# Editing a nanobody against a bacterial acylphosphatase

The target, a bacterial acylphosphatase: MTRRARVAADHRPEAVPNSTDEKNLSVPVRAYRVTGRVQGVGFRWFTSRAAKELGVSGTVYNHSDGSVRVHARGALALLDQLETIIARGPVAGKVEAVERVEPSQTVKADGFRIQRTP

The starting nanobody (VHH): QVQLVESGGGLVQAGDSLTLSCAASGRTSSIKYVGWFRQHPGKEREFVASILASFGATYYADSVKGRFTISRDDVKNMVYLQMNSLKPEDTAVYYCAATTRPISTLSPDEFDYWGQGTQVTVSS

Predicted starting complex, target first:
């Protein structure tokens, strides 16, 4: 069994797009507000590791309201998986809610990083 | 570097269940994703289900969600596809596939290692 050439296939379900993904198509971005016991429990490292394993780009940071904020860019299937993982959270924490919110920053396809507090 | 062997295919009737197995060998600790794909006669391979090795997250194509379950046994280096409520539309060659790198999509081109395939035929 050998490697195959890359073909991207990532489309929004609300449109009826071509099933073949093209490089210039809009790549989905989601933002999350994660609440609960989520700061100081390794949540940002947990999220960063999951995103890197999935190949999802974006950022995670602590917010002054006590939540963790996530911006994620990638195929919808990968974002769905990331959302499931962050809803479970690290052992030391307790996620009470994962809320989809409007993105507050542009997300580039340049990997996933822990963002410093502004 | 990674070898995959599928088994468990066969001929069944609509409504039946079937479990496919995928045995992995070689550098199995490097596997990041295992997926099942299928190929209908005259068509390209399509995604069925995947499992992320490090976090155990699963994902399913809409056409099989609720009927199929992917799981793994790390001790035996096995990945399973439990297929319930089979329909004639599920008739295909089923392939186990794996990758050792991050992927940007769940397309077949993102997976580097493939089994030989196992035929599943569902008669009405």

The site is mostly helical. One stretch of the target supplies Phe46, Arg49, Ala50, Glu53 and Leu54, and another supplies Ala77, Leu78, Asp80, Gln81, Thr84, Ile85 and Arg88, mixing greasy surface with polar and charged groups. Residues are numbered sequentially along each chain, not by an antibody scheme.

Every structure and outcome here comes from computation, not measurement. Each round edits the template, meaning the best design so far, and is judged against it.

## Round 1: F55N/S107R

The binder's Phe55, in CDR2, nestles against target Phe46, Arg49, Ala50, Glu53 and Ile85, with a backbone hydrogen bond to Arg88. Ser107, in CDR3, has no lasting contact. What do asparagine and arginine do in their places?

Prediction: The pair comes out far behind, with no reliable pose. Taking a ring off a greasy patch is the likely cost, though the two edits cannot be separated.

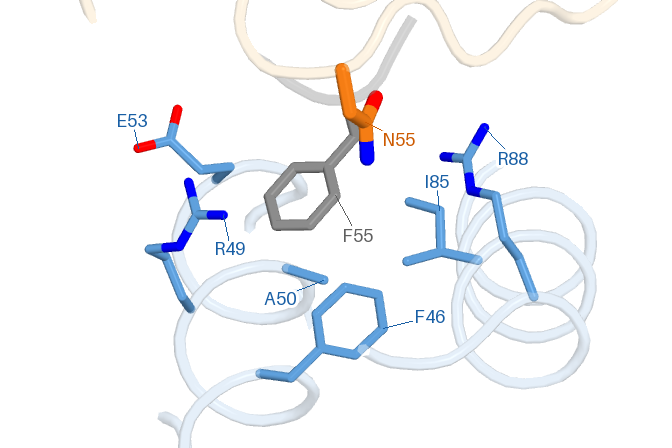
F55N laid onto the earlier pose, with the old side chain gray, the new one orange, and target residues including Phe46 and Ile85 blue. In every panel, a dashed line is a polar contact in that particular model; the text follows the consensus of the predictions, so the two can differ.

## Round 2: P102Y

Pro102, in CDR3, only grazes target Lys52, Glu53 and Gly55. How does a tyrosine fare here?

Prediction: It falls far behind, and the binder cannot be placed with confidence. Proline may hold the loop in shape, or the tyrosine may lack room.

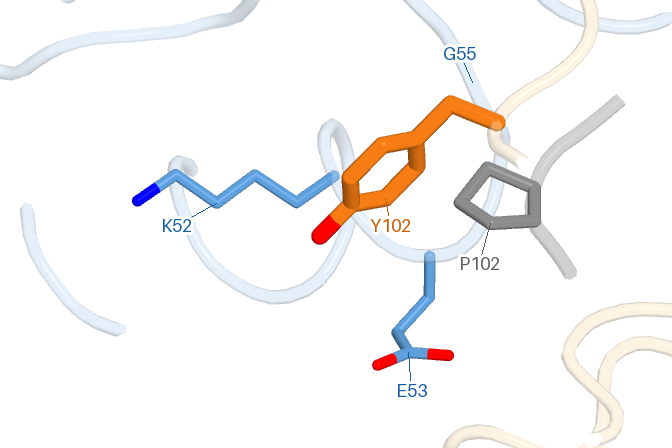
P102Y beside target Lys52, Glu53 and Gly55.

## Round 3: T105N

Thr105, also in CDR3, brushes target Leu78. Does exchanging it for another small polar residue, asparagine, matter?

Prediction: T105N comes out ahead and joins the template. The pose shifts, and Asn105 lightly touches target Ala75 and Leu78. Such faint contacts do not explain the gain.

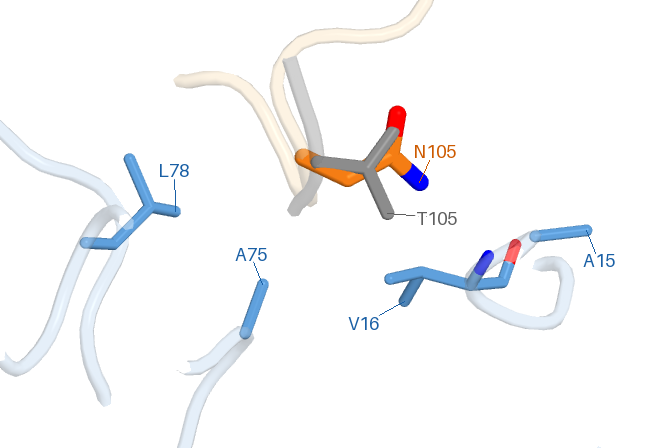
T105N near target Ala75 and Leu78, with the old binder laid onto the new pose.

## Round 4: Y59S

Tyr59, in CDR2, lies across target Ala77, Asp80 and Gln81 and hydrogen-bonds to Asp80. What happens with serine, a hydroxyl without the ring?

Prediction: The variant comes out behind. Ser59 still meets Ala77 and Gln81 and hydrogen-bonds to the Ala77 backbone, but loses Asp80. Target Gln81 trades its hydrogen bond with binder Tyr33 for one with binder Ser50, and gains contact with binder Ala57. These additions apparently cannot replace the ring and its reach to Asp80.

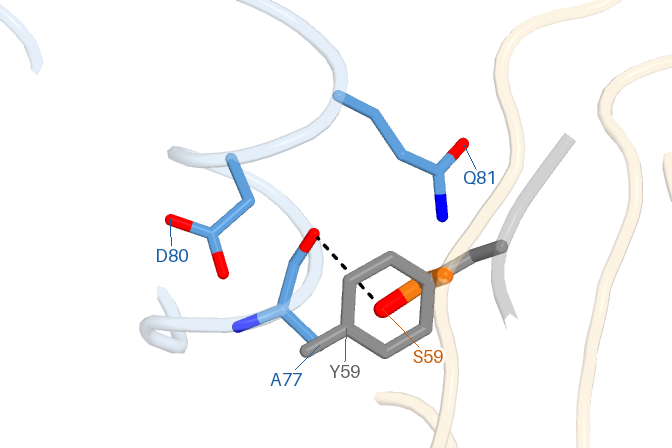
Y59S against target Ala77, Asp80 and Gln81.

## Round 5: N105Y

The template's Asn105 just reaches target Ala75 and Leu78. What does the much larger tyrosine do?

Prediction: It lands far behind. Tyr105 does rest against Ala75, but the pose shifts, so accommodating the ring may cost more than the contact returns.

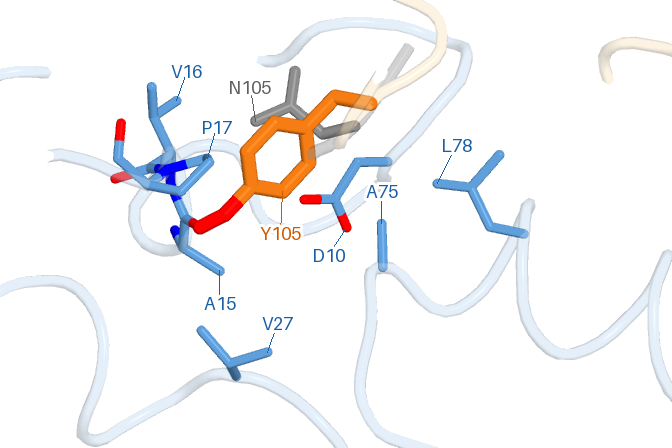
N105Y among target residues including Ala15, Val16, Ala75 and Leu78.

## Round 6: N105V

Valine would put a compact, nonpolar group where binder Asn105 skims target Ala75 and Leu78. How does it compare?

Prediction: Valine trails by a wide margin and yields no dependable pose. Bulk alone is therefore an unlikely explanation at this position; polarity or backbone preference may count.

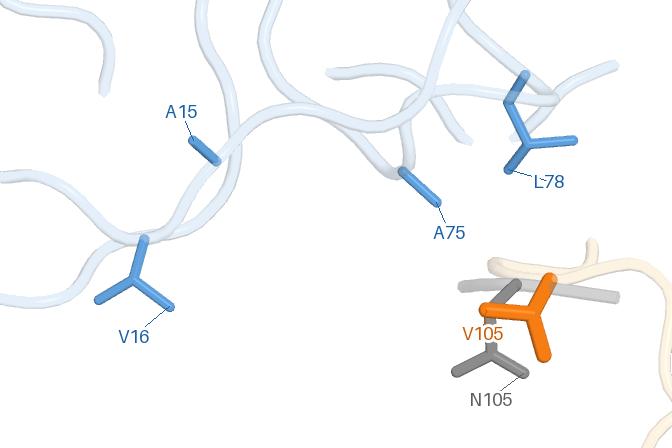
N105V near target Ala15, Val16, Ala75 and Leu78.

## Round 7: F55W/Y59V

Binder Phe55 covers the patch around target Phe46 and Ile85, while binder Tyr59 bonds to target Asp80. What if the first grows to tryptophan and the second shrinks to valine?

Prediction: Together they come out far behind, and the placement is uncertain. Losing Tyr59 probably contributes, as in round 4, so the effect of tryptophan alone remains unknown.

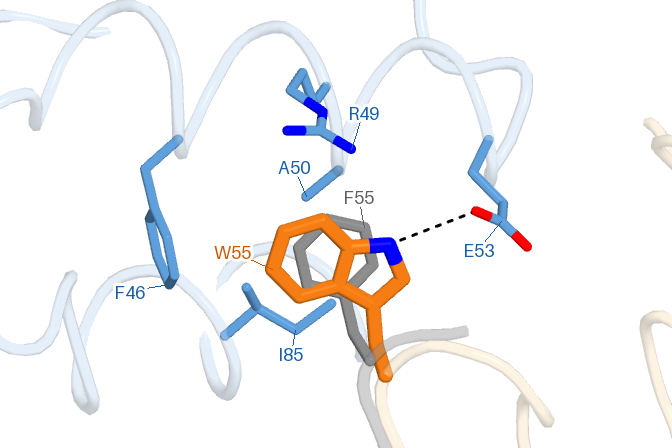
F55W at target Phe46, Arg49, Ala50, Glu53 and Ile85.

## Round 8: Y33F/Y59R

Tyr33, in CDR1, leans on target Leu54 and Leu78 and hydrogen-bonds to Gln81. Binder Tyr59 spans target Ala77, Asp80 and Gln81. How do phenylalanine and arginine serve instead?

Prediction: This design finishes far behind, without a trustworthy pose. Phenylalanine cannot make the bond to Gln81, and a flexible arginine may be a poor substitute for a flat ring, even beside the acidic Asp80. Either edit could be responsible.

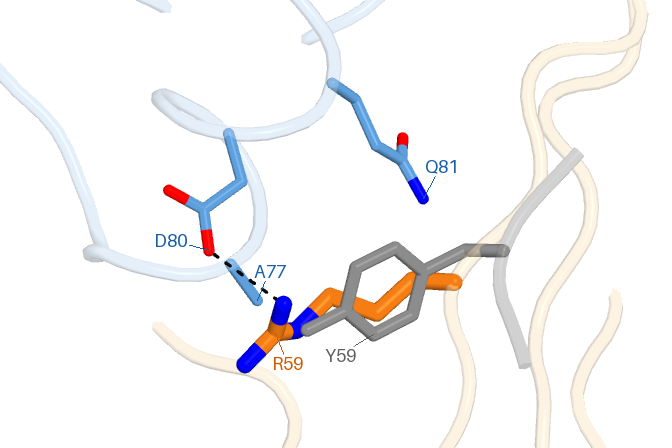
Y59R beside target Ala77, Asp80 and Gln81.

## Round 9: N105M

Binder Asn105 still sits at the fringe of target Ala75 and Leu78. What about a long, flexible methionine?

Prediction: Methionine comes out behind, keeping only a glancing contact with Leu78. Asparagine now leads threonine, tyrosine, valine and methionine, perhaps because the loop prefers a small polar residue without branching next to the backbone.

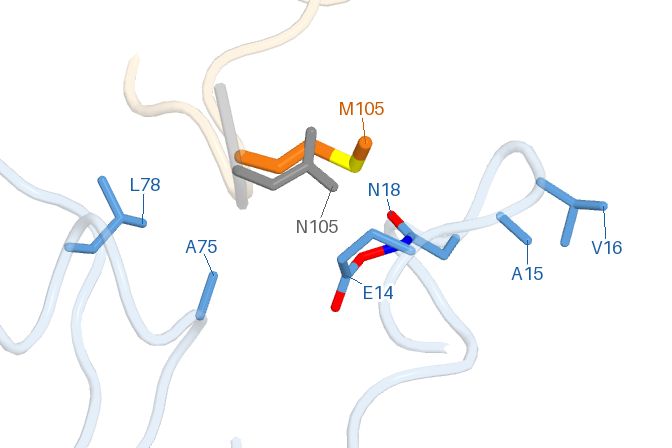
N105M with nearby target residues including Ala75 and Leu78.

## Round 10: A57V/I103V

Ala57, in CDR2, rests on target Ile85. Ile103, in CDR3, lightly meets target Leu54, Gly55 and Leu78. What follows when both become valine?

Prediction: The pair comes out far ahead, and both edits enter the template. Val57 contacts target Gln81, Thr84 and Ile85, while Val103 stays peripheral. In the shifted pose, binder Ser54 hydrogen-bonds to target Glu53, binder Phe55 regains its backbone bond to target Arg88, and binder Leu52 leaves Glu53. Fuller packing against the helix at position 57 is a plausible cause, but neither edit is tested alone.

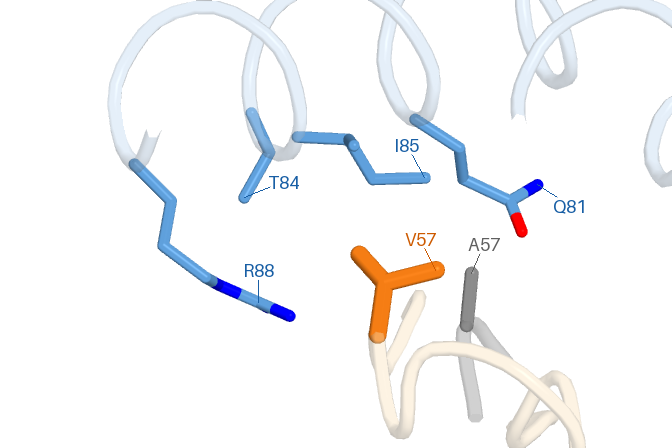
A57V against target Gln81, Thr84, Ile85 and Arg88.

## Round 11: Y33R

Binder Tyr33 now lies against target Gln81 and hydrogen-bonds to it. How does arginine handle that role?

Prediction: Arginine moves ahead and is carried forward. Arg33 keeps a hydrogen bond to Gln81, the pose adjusts, and binder Leu52 returns to target Glu53. The ring seems dispensable, and a flexible hydrogen-bond donor may let its neighbors settle better.

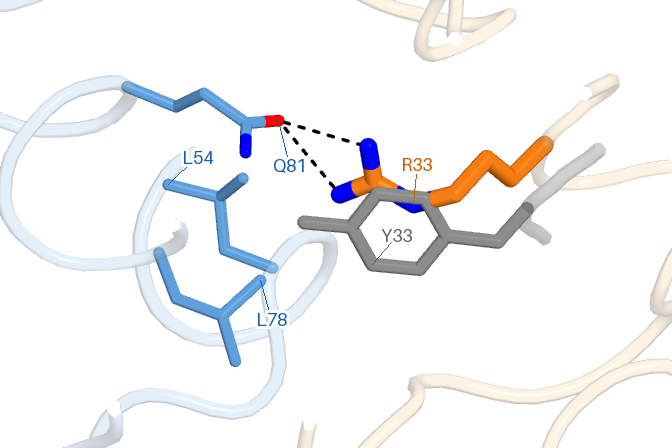
Y33R near target Leu54, Leu78 and Gln81.

## Round 12: R101S/D109E

Neither Arg101 nor Asp109, both in CDR3, touches the target consistently. Do serine and glutamate change anything?

Prediction: The variant comes out about level, and the template stays. The pose shifts, but neither new residue finds a steady partner, which probably explains the tolerance.

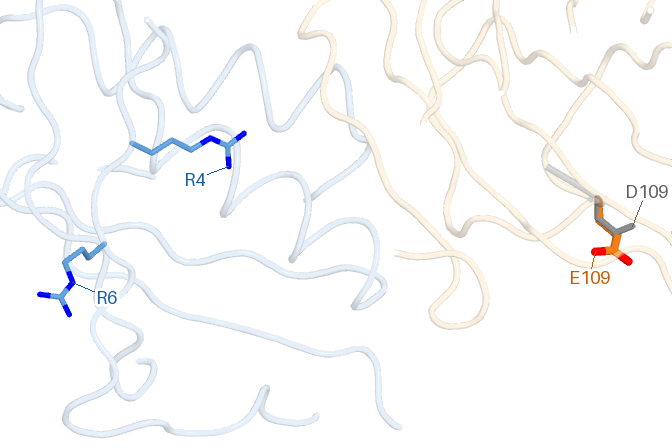
D109E shown with target Arg4 and Arg6.

## Round 13: L106D

Leu106, in CDR3, sits against target Ala77. What does an aspartate do there?

Prediction: It drops far behind. Asp106 holds no stable contact, the pose moves, and binder Tyr59 loses its hydrogen bond to target Asp80. A charge likely suits alanine's methyl group poorly, and Asp80 may also repel it.

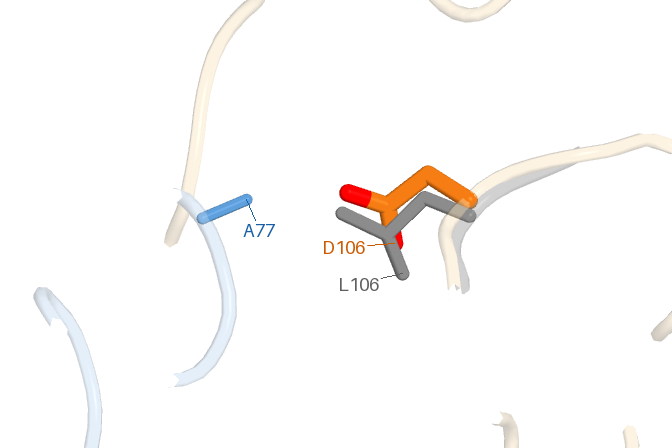
L106D beside target Ala77, with the old binder laid onto the new pose.

## Round 14: S54N/V103N

Binder Ser54 lies against target Glu53, and binder Val103 grazes target Leu54, Gly55 and Leu78. What if both become asparagine?

Prediction: The double edit comes out behind. Asn54 makes backbone and side-chain hydrogen bonds to Glu53, and Asn103 keeps the same light contacts. However, the pose shifts, and Glu53 loses its salt bridge with binder Lys32 and its packing with binder Phe55. The new bonds may displace more valuable contacts, though a polar residue at 103 could also hurt.

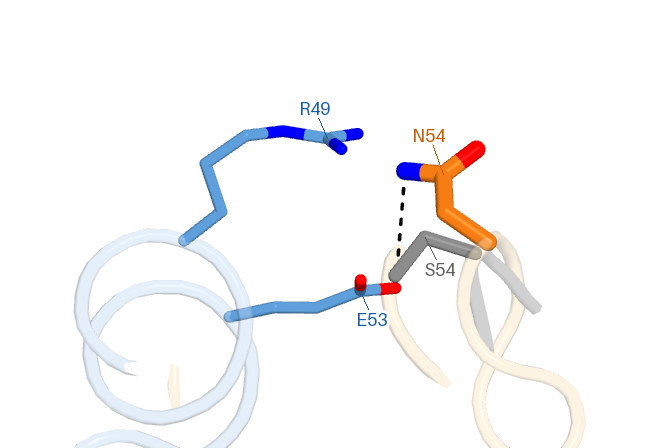
S54N next to target Arg49 and Glu53.

## Round 15: S50R

Ser50, in CDR2, only just touches target Gln81. What comes of arginine's longer reach?

Prediction: The design ends up far behind. Arg50 hydrogen-bonds to Gln81, but the binder adopts a different pose, suggesting that the long side chain does not fit the earlier arrangement.

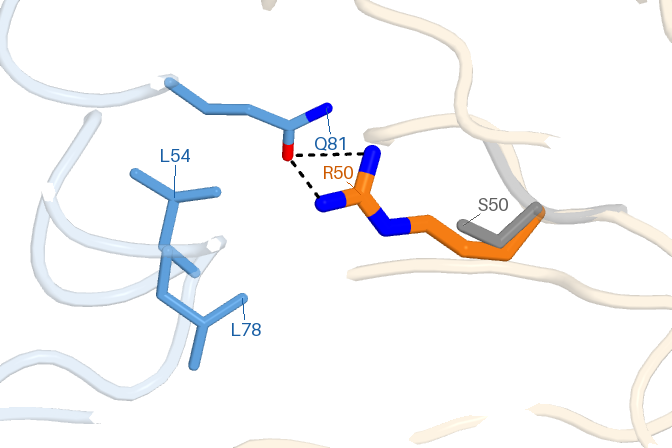
S50R near target Leu54, Leu78 and Gln81, with the old binder laid onto the new pose.

## The final design: Y33R/A57V/I103V/T105N

The best design is the template from round 11. It comes out far ahead of the start in the prediction, with a confidently modelled interface.

Its sequence: QVQLVESGGGLVQAGDSLTLSCAASGRTSSIKRVGWFRQHPGKEREFVASILASFGVTYYADSVKGRFTISRDDVKNMVYLQMNSLKPEDTAVYYCAATTRPVSNLSPDEFDYWGQGTQVTVSS

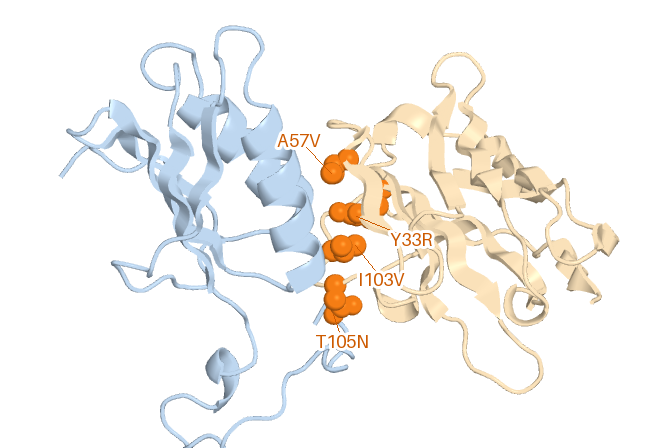
The final complex, with the target pale blue, the binder pale orange, and side chains that differ from the start as orange spheres.

## What this target wants

The predictions favor an interface built around CDR2. Binder Phe55 covers the patch around target Phe46, Ala50 and Ile85, and binder Tyr59 lays its ring along the helix to hydrogen-bond with target Asp80. Between them, a compact hydrophobic Val57, favored in combination with Val103, meets target Gln81, Thr84 and Ile85.

Around that core, the favored design surrounds target Glu53 with a positive Lys32, a nonpolar Leu52 and a small Ser54. It offers target Gln81 a hydrogen-bond donor at position 33, preferably arginine, and target Ala77 a hydrophobic Leu106. In CDR3 the predictions also favor Pro102 and Asn105, despite their faint contacts.

They argue against dropping the rings at binder positions 55 and 59, adding bulk at 50 or 102, placing greasy or aromatic residues at 105, and putting an acid at 106. A new hydrogen bond is not enough by itself: several variants gain one and still come out behind, so what the rest of the interface loses deserves equal attention.